# Varying a helical minibinder against an integrase-like protein

The binder covers a surface of an integrase-like protein from Victivallis where helices present a band of leucines and aromatic rings. Charged side chains border this band, and a neighbouring loop offers backbone groups for hydrogen bonding. The binder has 66 residues, arranged as two helices joined by a loop.

Target sequence: MQIDVEKLNLSLEMLRKLLALQNLPETERYIHLSKIFQDAEKFQVFHSRRHCKAHERALRWGREYHEYLQKHLAAGLRLKTARTAARRDFIAAHPRPKNADDLIRADEFPGLSAPSLRQYHMAYLESLQ

Starting binder sequence: LSLKQLLRILEALNDLLDVAYHLYKVAAGEIPDENYNHLSKDEIRQIIIDKAEIVQKKFERIKEEN

Predicted structure:
């Protein structure tokens, strides 16, 4: 495995720019943040979602939902009803701790809405190809 | 720095950039994320900056493992 030094240097530069935003008044930060991401898009700094931890969590949650859905389909439920039952199972499996609502860590808990579960499920199904 | 340490640093940077780009798009209104529905755009953008600080501290720890 070989390190892509150019990509590493571009990623470190982006980190430095993000950290520098702390030196700006809050009202100016998002304008400069937008510039940082526009520049990053030009230089293709962004990593493939398939290899990041956020994507790995989405795949794991999608697999779990798929297993609940298959259970209910096997029990004879129609697809619409099976989806609702699978969502109920998923919600029961993912209680959000009352005091764990740390905004920095909110992305470590799944979204529980039907659209979020659909996104996870589609990501999982795509990974099988 | 060893090759293993450099790969860990690259992984952490890539994870940060993926999450930051996602949150940037959420704050711009381009994609929904129910975990952030009750936050202002500026609050979401501040989370990006806070995550960058966390990753910088992780980078310093990895370097100190020599």
């Amino acid at each position: 495995m070989q390190i892509d030094v150019e990509k590493l240097n571009l990623s470190l530069e982006m980190l430095r720019k993000l950290l520098a935003l702390q030196n700006l008044p809050e009202t100016e930060r998002y304008i400069h943040l937008s510039k940082i991401f526009q520049d990053a898009e030009k230089f293709q700094v962004f990593h493939s979602r398939r290899h990041c931890k956020a994507h790995e969590r989405a795949l794991r949650w999608g697999r779990e939902y798929h297993e609940y859905l298959q259970k209910h389909l096997a029990a004879g439920l129609r697809l619409k009803t099976a989806r609702t039952a699978a969502r109920r199972d998923f919600i029961a499996a993912h209680p959000r701790p009352k005091n764990a609502d740390d905004l920095i860590r909110a992305d470590e808990f799944p979204g529980l809405s039907a659209p979020s579960l659909r996104q996870y499920h589609m990501a999982y199904l795509e990974s099988l190809q | 720095l060893s090759l293993k340490q450099l790969l860990r640093i690259l992984e952490a940077l890539n994870d940060l950039l993926d999450v930051a780009y996602h949150l940037y798009k959420v704050a711009a209104g381009e994609i929904p994320d129910e975990n952030y529905n009750h936050l202002s755009k500026d609050e979401i953008r501040q989370i990006i900056i806070d995550k960058a600080e966390i990753v910088q501290k992780k980078f310093e720890r990895i370097k100190e493992e020599n």

Every structure and binding outcome here is computed, and none is measured. Each mutant is made from, and compared with, the baseline, meaning the best design so far. Mutations always refer to the binder.

## 1. N14D/N35P

N14D/N35P is predicted to impair binding. In the starting binder, Asn14 on helix 1 only grazes target Lys7 and Ser11, while loop residue Asn35 hydrogen-bonds to target Arg96 and the Phe109 backbone. Proline lacks that polar side chain and restricts the loop, but the mutant cannot be placed reliably, and neither mutation can be blamed alone.

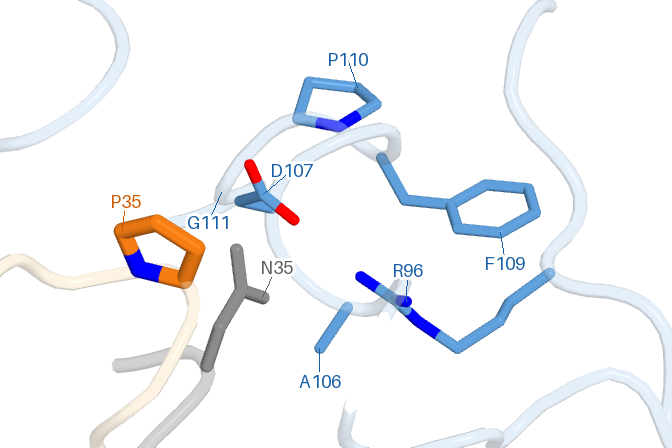
N35P overlaid on the earlier pose near target Arg96 and Phe109, with the old side chain gray, the new one orange and target residues blue. The close-ups each come from a single predicted structure, whose polar contacts are dashed; the discussion ignores those that don't recur across predictions.

## 2. L10Q/N35D

The pair L10Q/N35D is also predicted to impair binding. Glutamine puts a polar group where Leu10, on binder helix 1, rests against target Leu8, and aspartate removes the side-chain hydrogen-bond donor of binder Asn35. Either could matter, but there is no dependable model of the complex to inspect.

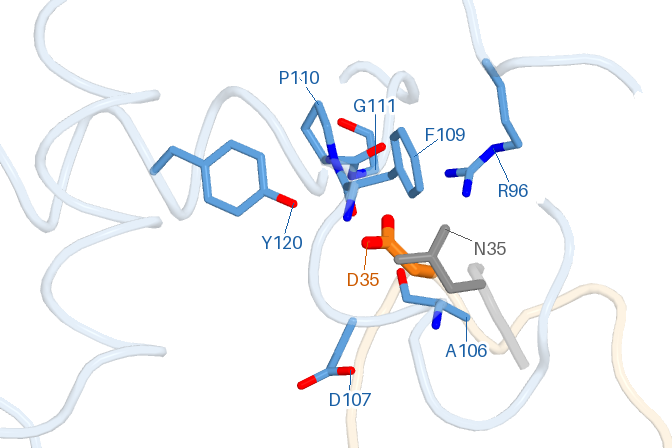
N35D overlaid on the earlier pose, near target Arg96, Asp107 and Phe109.

## 3. I47Y

I47Y is expected to impair binding. Ile47, on binder helix 2, lies against target Leu103. A larger ring with a polar tip may fit this aliphatic contact poorly, although the mutant's position is too uncertain to confirm it.

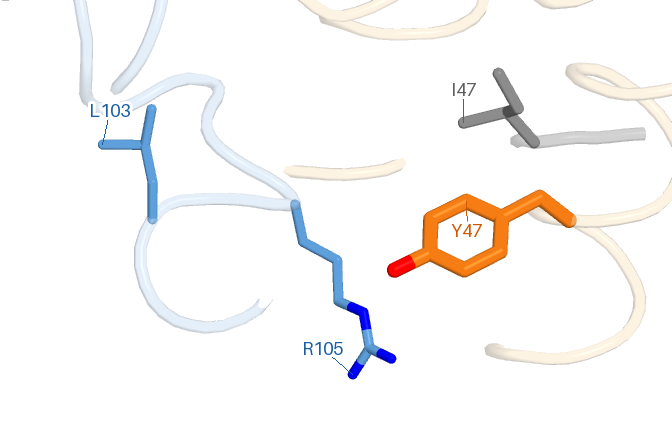
I47Y beside target Leu103 and Arg105.

## 4. E53K/F59I

Together, E53K/F59I are predicted to improve binding, and this mutant becomes the baseline. On binder helix 2, Glu53 hardly reaches target Leu19 and Gln22, whereas Lys53 lies against the first and hydrogen-bonds to the second. Its long hydrocarbon stem and terminal amine suit that pairing. Binder Ile59 gives up the phenylalanine's contact with target Leu12 and only brushes Leu15.

Elsewhere, binder Tyr24 gains a hydrogen bond to target Ser34, and binder Asp42 comes close to target Glu26. The contributions of the two mutations cannot be separated.

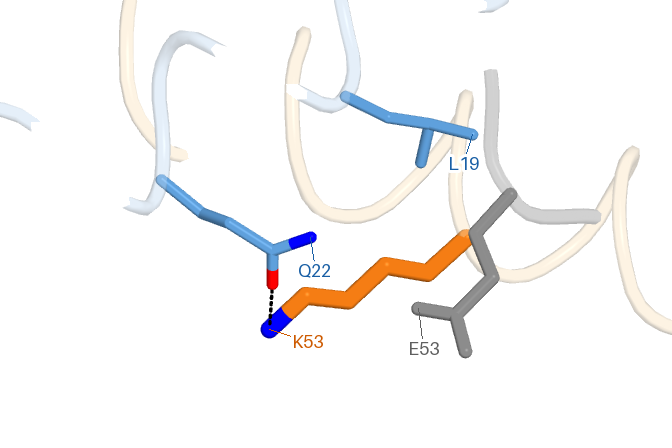
E53K with target Leu19 and Gln22.

## 5. D42A

D42A is predicted to improve binding further and is carried forward. Asp42, on binder helix 2, sits against target Glu26, bringing two negative charges together. Alanine keeps the contact without the charge, and binder Arg45 gains a salt bridge to the same glutamate. Relief of repulsion is the likely explanation.

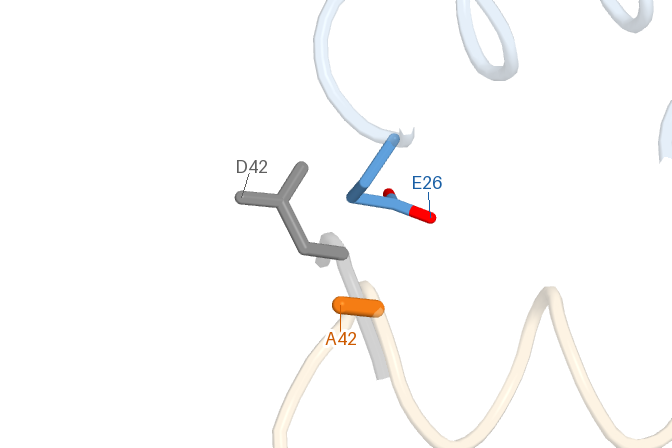
D42A next to target Glu26.

## 6. L7F

With L7F, predicted binding is about the same, and the baseline stays. Leucine and phenylalanine at this helix 1 position both touch target Met1 and Ile3, so the larger hydrophobic group finds no additional partner.

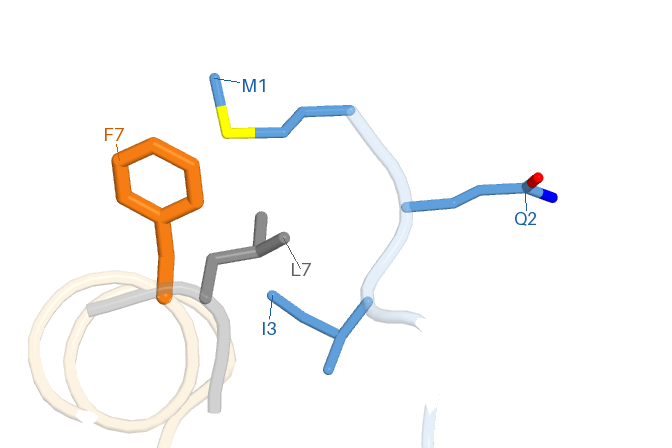
L7F near target Met1, Gln2 and Ile3.

## 7. N35D/Q56N

N35D/Q56N leaves predicted binding essentially unchanged and is not kept. Binder Asp35 still touches target Arg96 but exchanges its former hydrogen bonds for one to the target Leu112 backbone, a bond that binder Glu34 loses. On helix 2, binder Asn56 retains target Leu19 and adds Leu15. Gains and losses may roughly cancel.

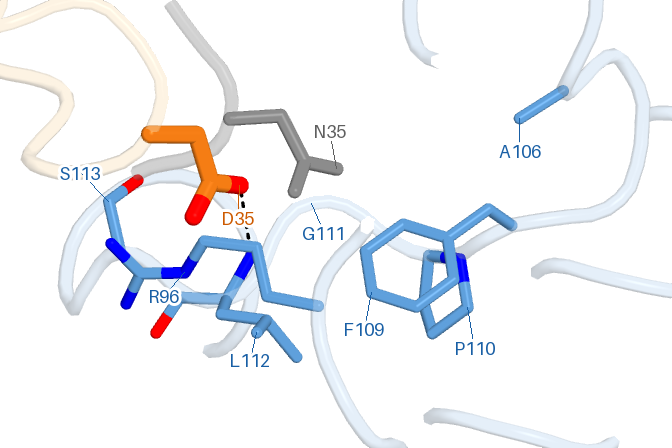
N35D among target Arg96, Phe109 and Leu112.

## 8. R45T

R45T is predicted to improve binding and joins the baseline. Arg45, on binder helix 2, forms a salt bridge with target Glu26 and lies against Arg29, Tyr30 and Leu33. Threonine keeps only target Arg29 and Leu33.

Elsewhere, binder Lys41 now meets target Tyr30, binder Ala20 meets target Phe37, and binder Lys25 forms a salt bridge with target Glu41. A compact, neutral side chain beside the target's arginine may let the helices settle more favorably, outweighing the lost ion pair.

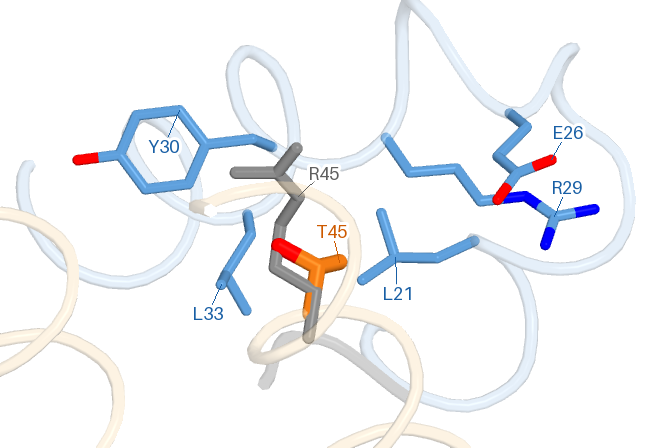
R45T with target Glu26, Arg29, Tyr30 and Leu33.

## 9. N35G

N35G makes little difference to predicted binding and is set aside. In this baseline, binder Asn35 only skims target Arg96 and Pro110, so glycine, which makes no lasting contact, probably has little to lose. The salt bridge from binder Lys25 to target Glu41 also disappears without evident cost.

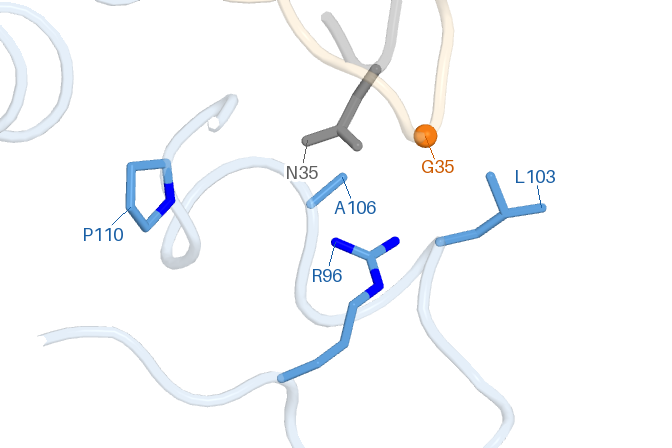
N35G near target Arg96 and Pro110.

## 10. L7A/V19D

The combination L7A/V19D is predicted to impair binding. On binder helix 1, alanine barely reaches target Ile3, against which leucine was seated. Binder Val19 touches target Asp107, so aspartate there brings like charges together. Lost packing and new repulsion are both plausible causes.

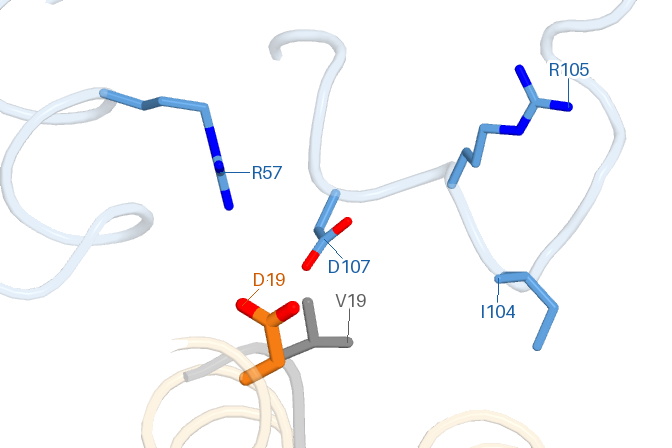
V19D near target Arg57, Ile104 and Asp107.

## 11. D18A

D18A is predicted to impair binding. Asp18, on binder helix 1, forms salt bridges with target Arg50 and Arg57, whereas alanine touches target Cys52. The hydrogen bond from binder Tyr24 to target Ser34 is also lost. A small nonpolar group may suit this highly charged region poorly, but the changes extend beyond the mutated site.

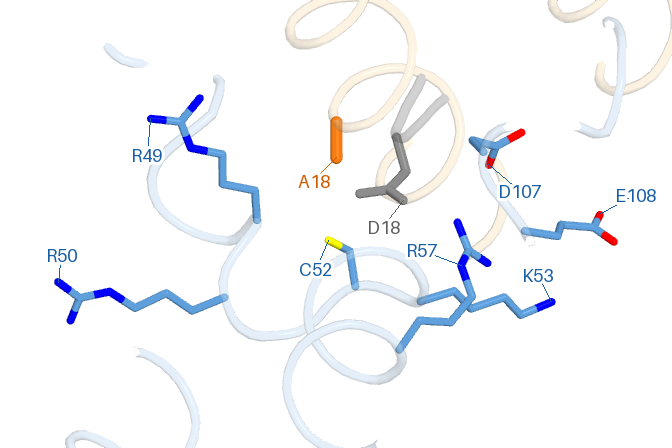
D18A with target Arg50, Cys52 and Arg57.

## 12. K51R

The charge-preserving K51R is expected to impair binding. Lys51, on binder helix 2, hydrogen-bonds to the backbone of target Leu103. Arginine instead bonds to the backbone of target Ile104, lies against that residue and forms a salt bridge with Asp107. These apparently favorable contacts do not explain the result.

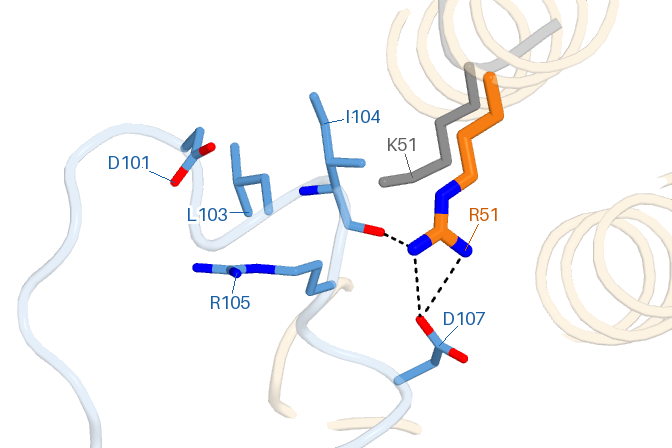
K51R beside target Leu103, Ile104 and Asp107.

## 13. D18Y/A52L

Combining D18Y/A52L is predicted to impair binding. Binder Tyr18 replaces the aspartate's salt bridges with contacts to target Arg49, Cys52, Ala54 and His55. On helix 2, binder Leu52 reaches target Leu15 and Leu18 as well as Leu19. However, binder Ala20 leaves target Phe37, and binder Ile48 leaves target Leu18, suggesting that bulk at either site may disturb packing elsewhere.

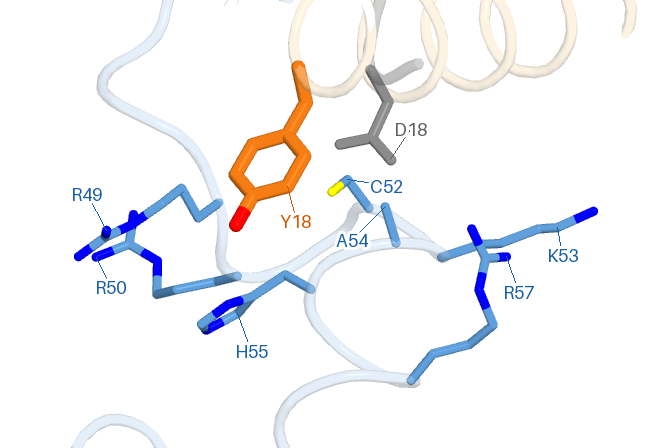
D18Y among target Arg49, Cys52, Ala54 and His55.

## 14. D18W

D18W is predicted to impair binding severely. Tryptophan trades the salt bridges for a hydrogen bond to target Asp107, and the whole binder shifts. Its Leu3 and Leu7 lose target Ile3, and its Leu10 loses target Lys7. The large ring seems hard to accommodate in the baseline arrangement.

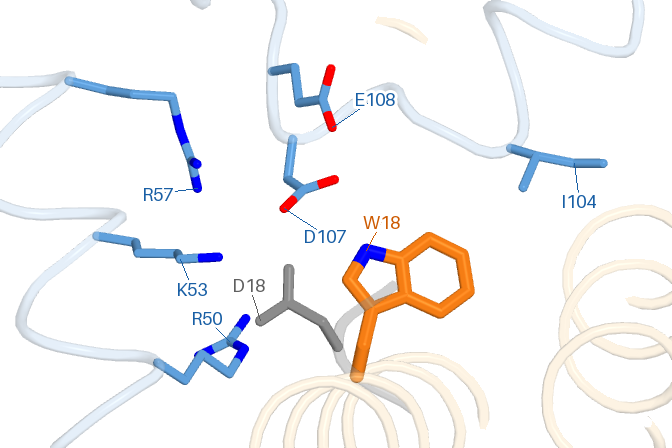
D18W near target Arg50, Arg57 and Asp107.

## 15. D18S/V19S

The double serine mutant D18S/V19S is predicted to impair binding. Binder Ser18 hydrogen-bonds to the backbone of target Lys53 and Ala54, and binder Ser19 to target Asp107. These bonds apparently fail to make up for replacing a charged residue and a valine that packed against the target, though the cost cannot be assigned to either.

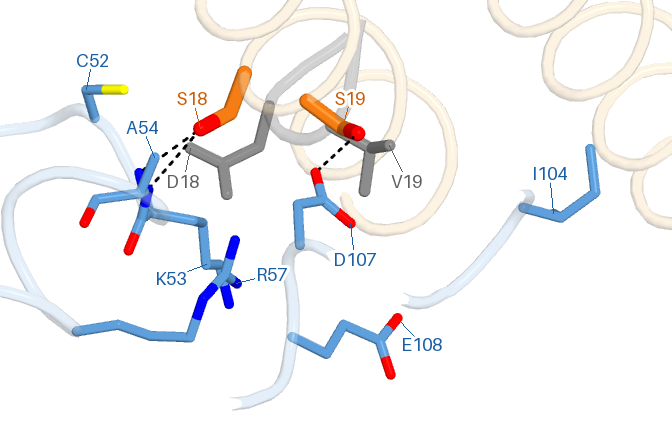
D18S/V19S with target Lys53, Ala54 and Asp107.

## 16. D18K

The charge reversal D18K leaves predicted binding about level and is not adopted. Lysine loses both salt bridges and only grazes target Asp107, with which binder Val19 loses contact. The bridges therefore appear dispensable. One reading consistent with the variants at this position is that a charged, well-solvated side chain of either sign suits this region of mixed charge.

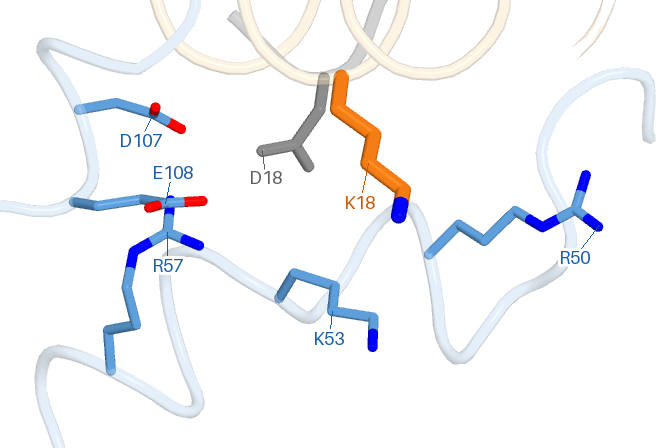
D18K near target Arg50, Arg57 and Asp107.

## 17. E34L/Q56I

E34L/Q56I is predicted to impair binding greatly. In the baseline, binder loop residue Glu34 hydrogen-bonds to the backbone of target Leu112 and Ser113 and to the serine's side chain, while binder Gln56 rests on target Leu19. A leucine side chain cannot form such bonds, so a loop anchor may be lost. The mutant has no reliable placement, however, and Q56I may contribute.

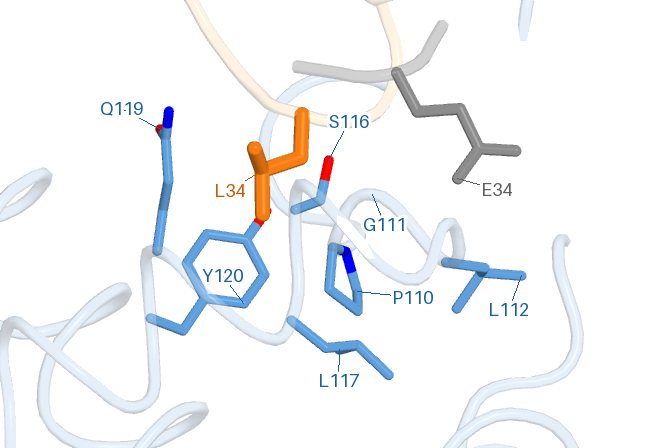
E34L overlaid on the earlier pose, near target Gly111, Leu112 and Ser116.

## 18. L3V

Predicted binding holds steady with L3V, and the baseline keeps leucine. Near the start of binder helix 1, either side chain touches target Ile3, so the smaller hydrophobic group seems sufficient.

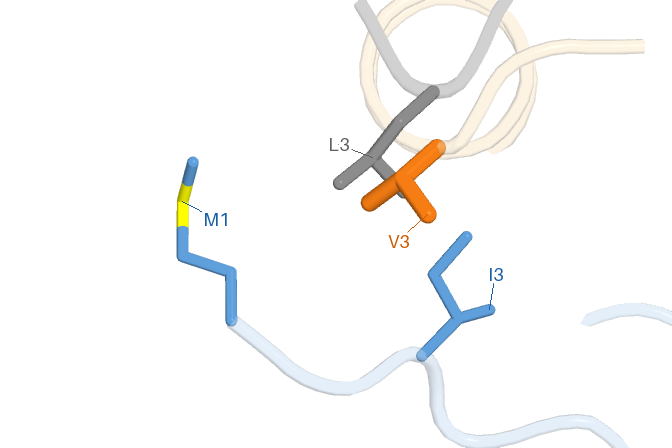
L3V beside target Met1 and Ile3.

## 19. L6E/L7E

L6E/L7E is predicted to impair binding sharply. Both binder leucines lie against target Ile3. In the mutant, binder Glu6 meets target Leu8, and binder Glu7 stays on target Ile3. Contact persists, but placing carboxylates against hydrocarbon probably costs hydration without supplying a polar partner.

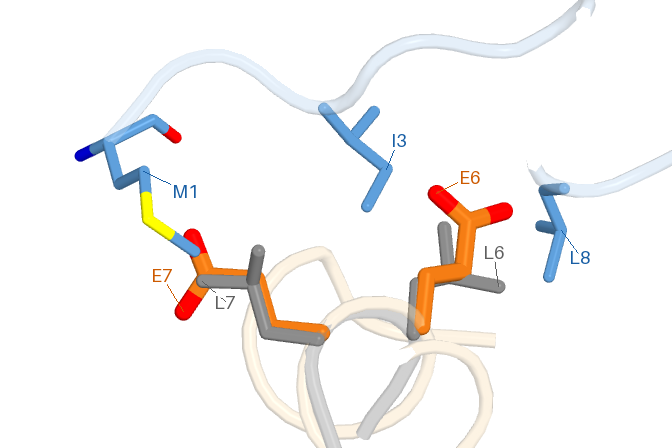
L6E/L7E near target Met1, Ile3 and Leu8, with the old binder overlaid on the new pose.

## What the target wants from a binder

The best design is mutant 8, which carries D42A/R45T/E53K/F59I and is predicted to bind far better than the start, with a confidently modelled interface.

Final binder sequence: LSLKQLLRILEALNDLLDVAYHLYKVAAGEIPDENYNHLSKAEITQIIIDKAKIVQKKIERIKEEN

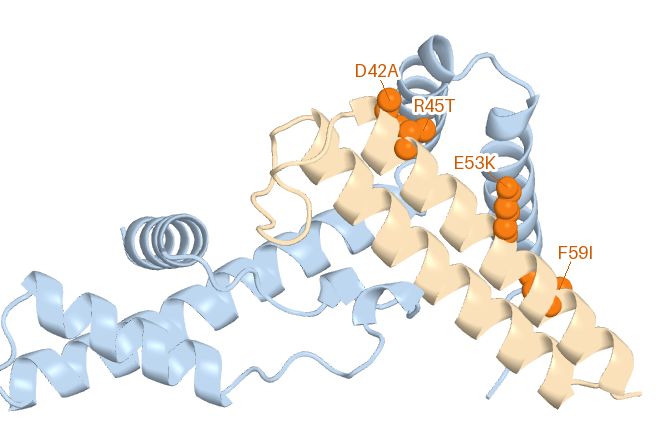
The final complex, with the target pale blue, the binder pale orange and side chains that differ from the start as orange spheres.

The predictions favor a hydrophobic face on binder helix 1, where Leu3, Leu6, Leu7, Leu10, Leu13 and Leu17 cover the target from Ile3 to Leu15. Valine at position 3 and phenylalanine at 7 are tolerated. Binder Tyr21 and Tyr24, which are never varied, combine packing against target Phe37 with hydrogen bonds to Glu41 and Ser34. Binder position 18 fares best with a charged residue. In the binder's loop, Glu34 appears to be a polar anchor, while position 35 accepts glycine in the final background.

On helix 2, the predictions favor small, neutral residues at 42 and 45, near target Glu26 and Arg29, along with Lys53 and Ile59 as a pair. Binder Ile48, Ile49 and Ala52 cover the target's leucines, and binder Ile47 and Lys51 are preferred to the larger replacements tried.

The predictions disfavor acidic side chains against the target's hydrophobic N-terminal patch or beside its carboxylates, and bulky rings at binder positions 18 and 47. Additional contacts alone do not ensure better predicted binding, so each side chain is best judged by how the whole interface responds.